Engineer: The target is a polyketide cyclase / dehydrase and lipid transport protein from Streptacidiphilus, and the binder is a nanobody, each numbered sequentially along the chain shown.

Target: MGVRLSPVTTDFLQSAPLRIVVTQRLGASREALFRELTQDASTWPQWWHEVSRAAYTGPGPYGVGAGRAVSLRGGVRFVESVLVWDEPERFVYRIEETNVPGAHAWMEEWLLTPGQGEGTTLRFTMAIEGHAALELPLQAVRPMVMRSIRRAMRRLEARAQQAG

Starting nanobody: QVQLQESGGGLVQAGGSLRLSCAASGSIYSIVFMGWYRQAPGKEREFVATIFWNGMTYYADSVKGRFTISRDNAKNTVYLQMNSLKPEDTAVYYCAVGVILSPGTNDISLYWGQGTQVTVSS

The predicted pose of the binder on its target:
């Protein structure tokens, strides 16, 4: 049972009524981090605990227009489209369909800027518009979501360091 | 068209336990979330715990490990088991329930309980 979401543009990353933004300095290069984020969606469960399955929906090579299917623990499902693929600095996808009740629009951004030395400042933005009744529980769980994203970024860092 | 019946509050010594219940009745197609919030005198209402339609649970840091949220879907009832209670847990506890009332809509209606007092004496 999926709901088709509004096909918002990247302006939504700034205008969404709910924005969860996490920024971390990581000791891996932008190039290595970008490859880990984008090259093989099926690796996402290995670094982001809440992701149970992720895959591109067709053959590569991948870029803007690529489709992704993502499942989370607890049975949440997303169908996504890649809107931005500016290697090695910016990766954006929009959720086109989800089984999350009350969701209206949803977009996520990974922004990679140079850090000190050979490191990277990684910023993740989760932008959501949902039914007003969801504001209460979503505001309430925001800190836990932010902690989960921070943990995921550290595991992504480890993967990027191992790969070079 | 939805009514919430809360129960289980009262007075308890520090270290004790209480179990709160909140039963939702009426014309409900599905429950999206059920949760507990609390408000101490002179303070803003704060989140305690929530359980979503998919079974995922979340807890405020101040209660994690001591409180457990659960539900009985057959009775549309949420429970909050509160163990190792502290004087800081003293508050009015409110049930909050988000529901979809009929098939074919993605609209969520939010209902609040009337509140039940929990008092933890030292």
């Amino acid at each position: 049972m999926g709901v088709r979401l509004s096909p918002v543009t990247t302006d939504f990353l700034q205008s969404a009524p709910l924005r969860i933004v996490v920024t971390q300095r990581l000791g891996a290069s932008r190039e290595a981090l970008f490859r880990e984020l984008t090259q093989d969606a099926s690796t996402w469960p290995q670094w982001w605990h809440e992701v149970s399955r992720a895959a591109y929906t067709g053959p590569g090579p991948y870029g803007v227009g690529a489709g992704r299917a993502v499942s989370l623990r607890g049975g949440v499902r997303f169908v996504e489209s890649v809107l931005v693929w500016d290697e090695p600095e910016r990766f954006v996808y929009r959720i086109e369909e989800t089984n999350v009740p009350g969701a209206h629009a949803w977009m996520e951004e990974w922004l990679l800027t140079p850090g000190q030395g050979e490191g990277t400042t990684l910023r993740f933005t989760m932008a959501i518009e949902g039914h007003a009744a969801l504001e209460l529980p979503l505001q309430a769980v925001r800190p836990m979501v932010m902690r989960s994203i921070r943990r995921a970024m550290r595991r992504l860092e480890a993967r990027a360091q191992q790969a070079g | 068209q939805v009514q919430l019946q809360e129960s289980g509050g009262g007075l308890v010594q520090a270290g004790g336990s209480l179990r709160l219940s909140c039963a939702a009745s009426g014309s409900i197609y599905s429950i999206v979330f059920m949760g507990w919030y609390r408000q101490a005198p002179g303070k803003e209402r704060e989140f305690v715990a929530t359980i979503f339609w998919n079974g995922m649970t979340y807890y405020a840091d101040s209660v994690k490990g001591r409180f457990t949220i659960s539900r009985d879907n057959a009775k549309n009832t949420v429970y909050l088991q509160m163990n190792s209670l502290k004087p800081e847990d003293t508050a009015v506890y409110y049930c909050a329930v988000g529901v979809i009332l009929s098939p074919g809509t993605n609209d969520i209606s939010l209902y609040w309980g009337q509140g039940t007092q929990v008092t933890v004496s030292s």

Analyst: Structures and outcomes alike are computed here; the verdicts rest on predicted interfaces, not on measured affinities.

Engineer: The first round makes three swaps: N to R at position 54, Y to L at position 58 and D to S at position 107. In the starting design, N54 in CDR2 hydrogen-bonds to the backbone of the target's G74 and packs there. Y58, also CDR2, lies on the target's V141 and M144, and D107 in CDR3 only grazes the target's H131. Would the trio tighten or loosen the grip on the target?

Analyst: Loosen it, and by a large margin, in the predictions. The starting design stays the incumbent. The model finds no binding pose it can trust, so there are no new contacts to read. One plausible contributor is Y58L, since leucine is greasy but lacks tyrosine's broad ring. With three swaps together, the blame can't be assigned.

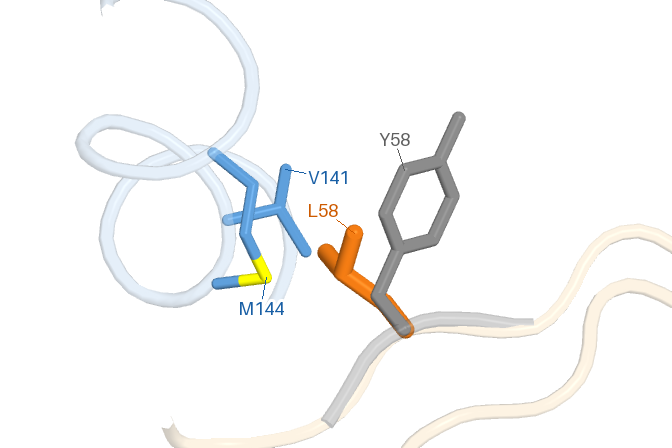
Close-up of Y58L, laid onto the earlier design's pose, with the old side chain in gray, the new one in orange and the target's V141 and M144 in blue. Only one of the repeated predictions is pictured each time, with dashes for its possible hydrogen bonds; the discussion ignores those that don't recur across predictions.

Engineer: Next, F to R at position 33, Y to L at position 58 and N to S at position 106. F33 in CDR1 packs on the target's L134 and P137, Y58 does the job just described, and N106 in CDR3 hydrogen-bonds through its side chain to the backbone of the target's G102. Is this set deleterious to binding of the target?

Analyst: Yes, strongly deleterious by prediction, and the incumbent is unchanged. Again the modelled complex never settles. F33R probably hurts, because it puts a positive charge where an aromatic ring met greasy target residues, but the other two swaps may share the damage.

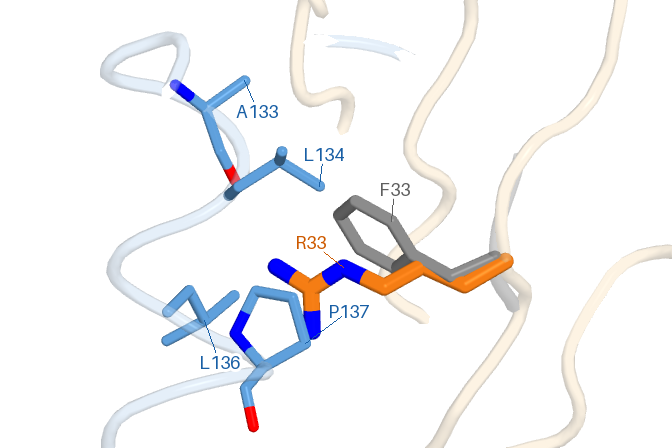
Close-up of F33R, laid onto the earlier design's pose, with the target's A133, L134, L136 and P137.

Engineer: A single swap now: V to I at position 32. V32 sits in CDR1 and packs on the target's P101. Give me a call: keep, cut, or indifferent?

Analyst: Cut; predicted binding worsens greatly. Being alone, this swap owns the result, yet the contacts don't explain it, as no reliable pose comes back. Isoleucine is just as greasy as valine and only slightly larger, so tight space is a guess at best.

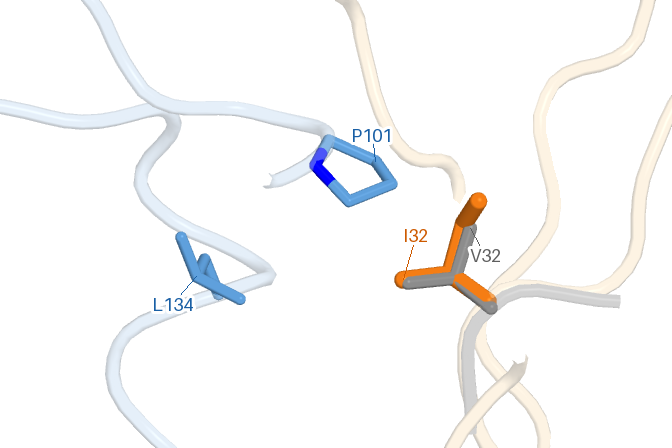
Close-up of V32I, with the target's P101 and L134.

Engineer: The incumbent is still the starting design. This round pairs F to D at position 33 with D to E at position 107. F33 covers the target's L134 and P137, while D107 makes only slight contact with the target's H131. Tighter or looser?

Analyst: Much looser, the model expects, and neither swap is carried forward. No dependable interface emerges. F33D is the likelier culprit, since it offers a negative charge to a greasy patch. D107E keeps the charge and merely lengthens the side chain, though its own effect isn't isolated.

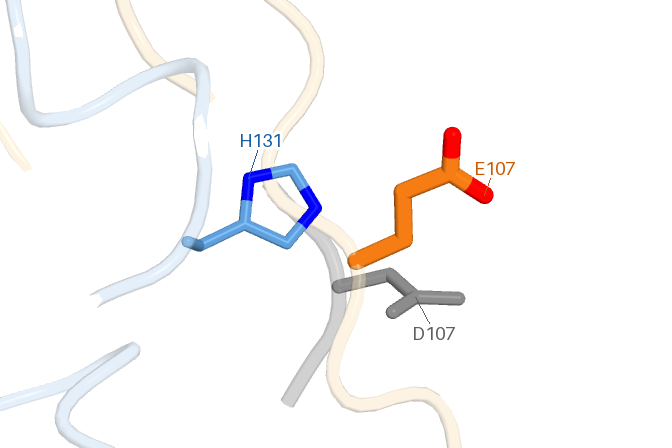
Close-up of D107E, laid onto the earlier design's pose, with the target's H131.

Engineer: Then F to V at position 52, N to V at position 54 and N to I at position 106. F52 in CDR2 packs on the target's P137. N54 holds the target's G74 by hydrogen bond and packing, and N106 hydrogen-bonds to the backbone of G102. Are these three deleterious?

Analyst: Yes, severely so in the predictions; the incumbent stands. The modelled binder loses any well-defined seat on the target. Isoleucine at 106 has no polar group in its side chain, so it can't replace the asparagine's hydrogen bond to G102. That may be part of the loss, alongside the two CDR2 swaps.

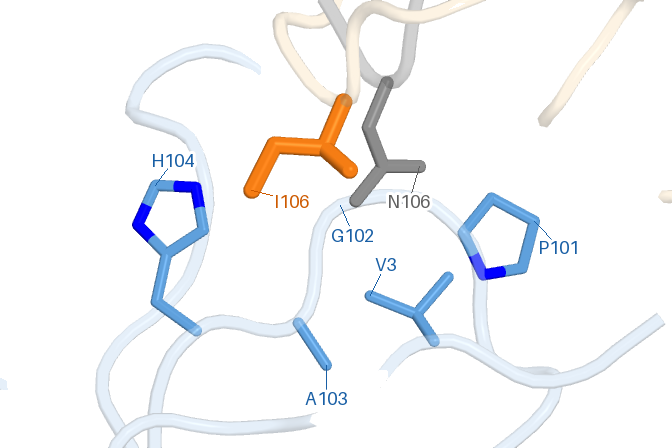
Close-up of N106I, laid onto the earlier design's pose, with the target's V3, P101, G102, A103 and H104.

Engineer: Three more against the same incumbent: F to M at position 33, D to Q at position 107 and I to F at position 108. F33 rests on the target's L134 and P137, and D107 brushes H131. I108 in CDR3 packs on the target's H131, A133 and L134, and its backbone hydrogen-bonds to H131. Keep, cut, or indifferent?

Analyst: Cut; binding is predicted to be far worse. The pose is too uncertain to yield contacts. At 108, phenylalanine is bulkier than isoleucine and may not fit, but F33M also gives up a ring and D107Q a charge, so the cause stays open.

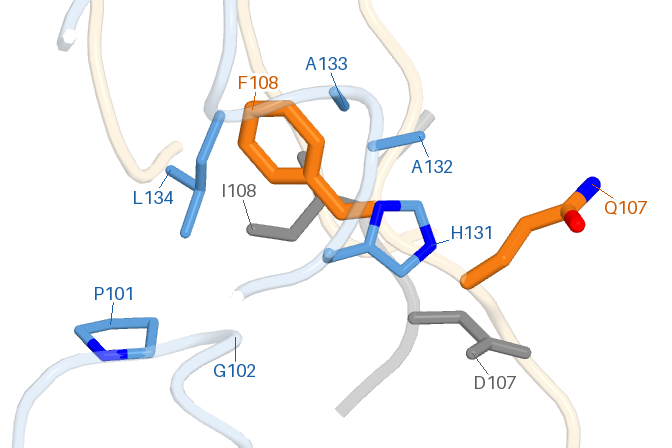
Close-up of I108F and D107Q, laid onto the earlier design's pose, with the target's P101, G102, H131, A132, A133 and L134.

Engineer: What about F to L at position 52, N to D at position 54 and I to M at position 108? The old residues touch P137, G74, and the H131, A133 and L134 group on the target, respectively. Tighten or loosen?

Analyst: Loosen, by a wide margin, according to the model, so the incumbent holds. This time there are contacts to inspect, in a shifted pose. M108 packs on the target's P101, G102, H131 and A133 and keeps the backbone hydrogen bond to H131. But L52 and D54 only skim P137 and G74, F33 loses L134, and M56 loses G74. Aspartate lacks asparagine's amide, which may weaken the hold on G74.

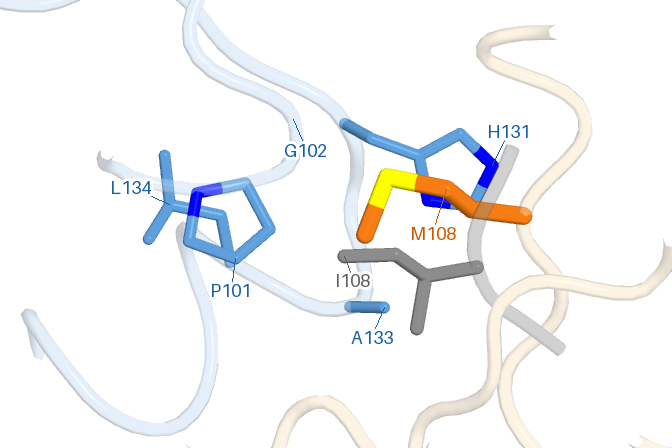
Close-up of I108M, with the target's P101, G102, H131, A133 and L134.

Engineer: Now Y to R at position 58, Y to F at position 59 and I to T at position 108. Y58 packs on the target's V141 and M144, its CDR2 neighbor Y59 barely meets M144, and I108 covers H131, A133 and L134. Deleterious?

Analyst: Yes, heavily so as predicted, with nothing carried forward. The nanobody lands in a different pose. There R58 hydrogen-bonds to the backbone of the target's G65 and packs on G67, while F59 and T108 hold nothing steadily. A charged arginine is a poor stand-in for tyrosine beside V141 and M144, which may help explain the move.

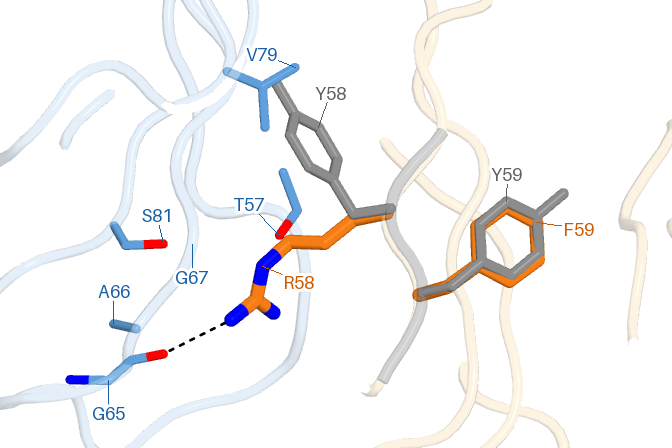
Close-up of Y58R and Y59F, with the old binder laid onto the new pose and the target's T57, G65, A66, G67, V79 and S81.

Engineer: Back on the incumbent, F to M at position 52 comes with I to Y at position 108. F52 packs on the target's P137, and I108 on H131, A133 and L134. What's the call?

Analyst: Cut; the predicted loss is large. No convincing placement is returned. Tyrosine is larger than isoleucine and adds a polar hydroxyl, so crowding near 108 is a reasonable suspicion, though F52M could matter as well.

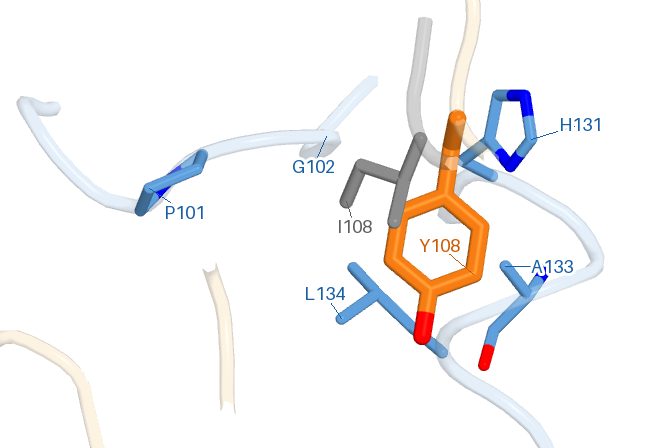
Close-up of I108Y, laid onto the earlier design's pose, with the target's P101, G102, H131, A133 and L134.

Engineer: Next is N to F at position 106 with L to V at position 110. N106 hydrogen-bonds to the backbone of the target's G102, and L110, further along CDR3, packs on the target's L136. Would this firm up the grip or weaken it?

Analyst: Weaken it badly, the predictions say; the incumbent remains. The model can't commit to an interface. Phenylalanine can't supply the side-chain hydrogen bond that N106 makes. L110V trims a greasy contact too, so this pair doesn't separate the effects.

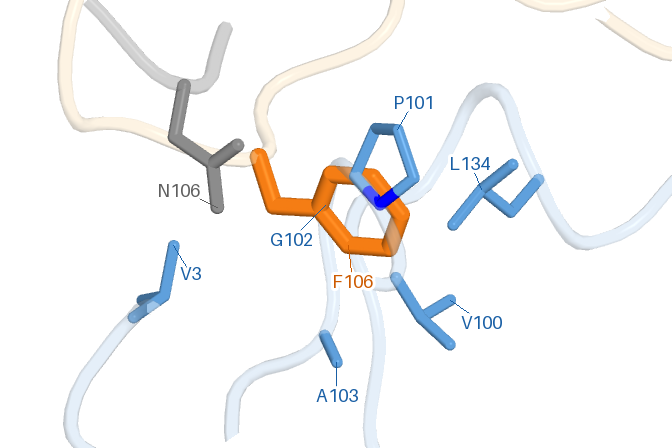
Close-up of N106F, laid onto the earlier design's pose, with the target's V3, V100, P101, G102, A103 and L134.

Engineer: Then take position 106 by itself, N to M, with the same G102 hydrogen bond at stake. Is it deleterious?

Analyst: Yes, markedly, by prediction, and here nothing else can be blamed. The pose again loses definition. Methionine's side chain is flexible and greasy but has no amide, so the likely cost is the hydrogen bond to G102.

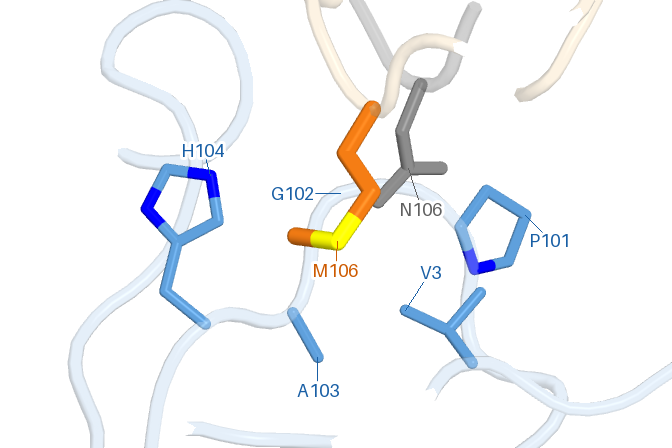
Close-up of N106M, laid onto the earlier design's pose, with the target's V3, P101, G102, A103 and H104.

Engineer: Two swaps against the starting design: N to F at position 54 and S to F at position 109. N54 bonds to and packs on the target's G74; S109, in CDR3, has no steady contact with the target. Keep, cut, or indifferent?

Analyst: Keep; predicted binding improves, and the pair becomes the new incumbent. F54 packs on the target's G74 and V76, while M56 lets go of G74. F109 still touches nothing steadily. The ring's added greasy contact with V76 may offset the lost hydrogen bond, but the swaps came together, so the credit is shared.

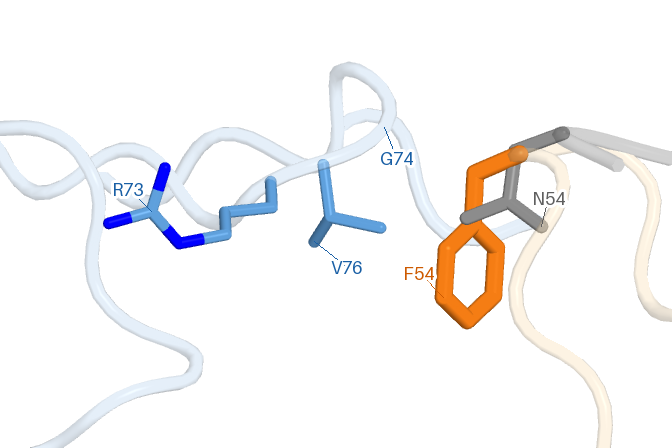
Close-up of N54F, with the target's R73, G74 and V76.

Engineer: On that new incumbent, F to N at position 52 and W to E at position 53. F52 packs on the target's P137, and W53, beside it in CDR2, spreads over V76, N99, V100 and P101. Tighter or looser?

Analyst: Far looser, in the model's estimate, so F54 and F109 stay and these two go. No trustworthy complex forms. W53E likely costs a lot, trading a large aromatic surface for a small, charged side chain, with F52N removing another greasy one.

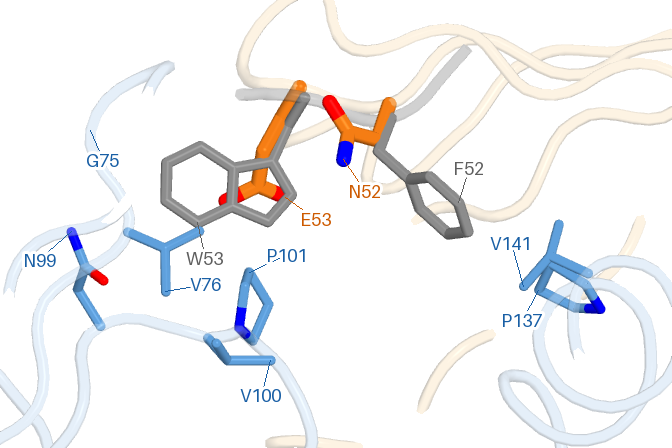
Close-up of W53E and F52N, laid onto the earlier design's pose, with the target's G75, V76, N99, V100, P101, P137 and V141.

Engineer: A single swap again: I to A at position 108, where isoleucine packs on the target's H131, A133 and L134 and its backbone bonds to H131. Deleterious?

Analyst: No; it is predicted to be advantageous, and A108 joins the incumbent. A108 itself keeps only packing on H131, without the backbone hydrogen bond. Around it, F33 trades L134 for A133, F52 gains V141, and I100 in CDR3 picks up P101. The smaller side chain may let its neighbors settle closer.

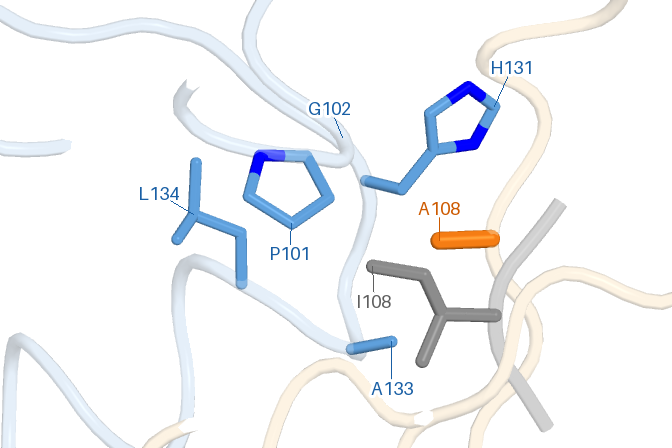
Close-up of I108A, with the target's P101, G102, H131, A133 and L134.

Engineer: Now S to R at position 30, F to L at position 52 and F to N at position 54, which restores the original asparagine. S30 in CDR1 touches nothing steadily, F52 packs on the target's P137, L138 and V141, and F54 on G74 and V76. What's the call?

Analyst: Keep; binding is predicted to improve, and all three are carried forward. R30 packs on the target's P101, N54 regains its hydrogen bond to the backbone of G74, and W53 adds L134. Against that, L52 barely meets P137, F47 loses M144 and I100 loses P101. The contacts point both ways, so they don't say which swap helps.

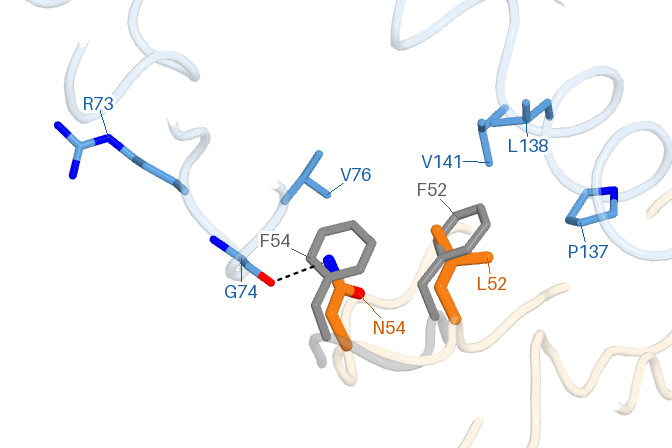
Close-up of F54N and F52L, with the target's R73, G74, V76, P137, L138 and V141.

Engineer: So which design finishes as the overall best?

Analyst: This last incumbent, predicted to be far better than the start. It carries R30, L52, A108 and F109, with N54 back in place.

Final nanobody: QVQLQESGGGLVQAGGSLRLSCAASGSIYRIVFMGWYRQAPGKEREFVATILWNGMTYYADSVKGRFTISRDNAKNTVYLQMNSLKPEDTAVYYCAVGVILSPGTNDAFLYWGQGTQVTVSS

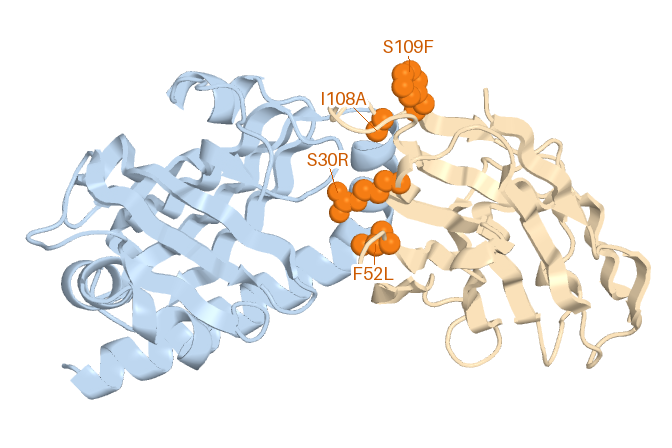
The whole final complex, with the target in pale blue, the binder in pale orange and the side chains that differ from the start as orange spheres.

Engineer: What does this target want from a binder?

Analyst: The predictions favor a greasy, partly aromatic face with a few well-placed polar groups. On the binder, F33 meets the target's A133 and P137, W53 covers V100, P101 and L134, and Y58 packs on V141 and M144. Keep those rings: every replacement tried there scored far worse, though always in company. L110 and the framework residues Y37, F47 and W112 add greasy contact around the target's L136 and A140; the framework three were never varied.

Position 106 wants asparagine. Its side chain bonds to the backbone of the target's G102 and A103 in the final model, and methionine alone was enough to spoil the prediction. Position 32 wants valine, since even isoleucine alone fared far worse, for reasons the contacts don't show.

Position 108 favors a small side chain. Alanine helped by itself, while phenylalanine, tyrosine, methionine and threonine all sat in losing combinations. Position 54 is subtler: asparagine and phenylalanine each appear in improved designs, whereas arginine, valine and aspartate appear only in poor ones. Leucine at 52 has both won and lost, so its value depends on its partners.

Avoid charges at 33, 53 and 58, and greasy substitutes at 106. Treat R30 and F109 as promising but unproven, because neither was tested alone.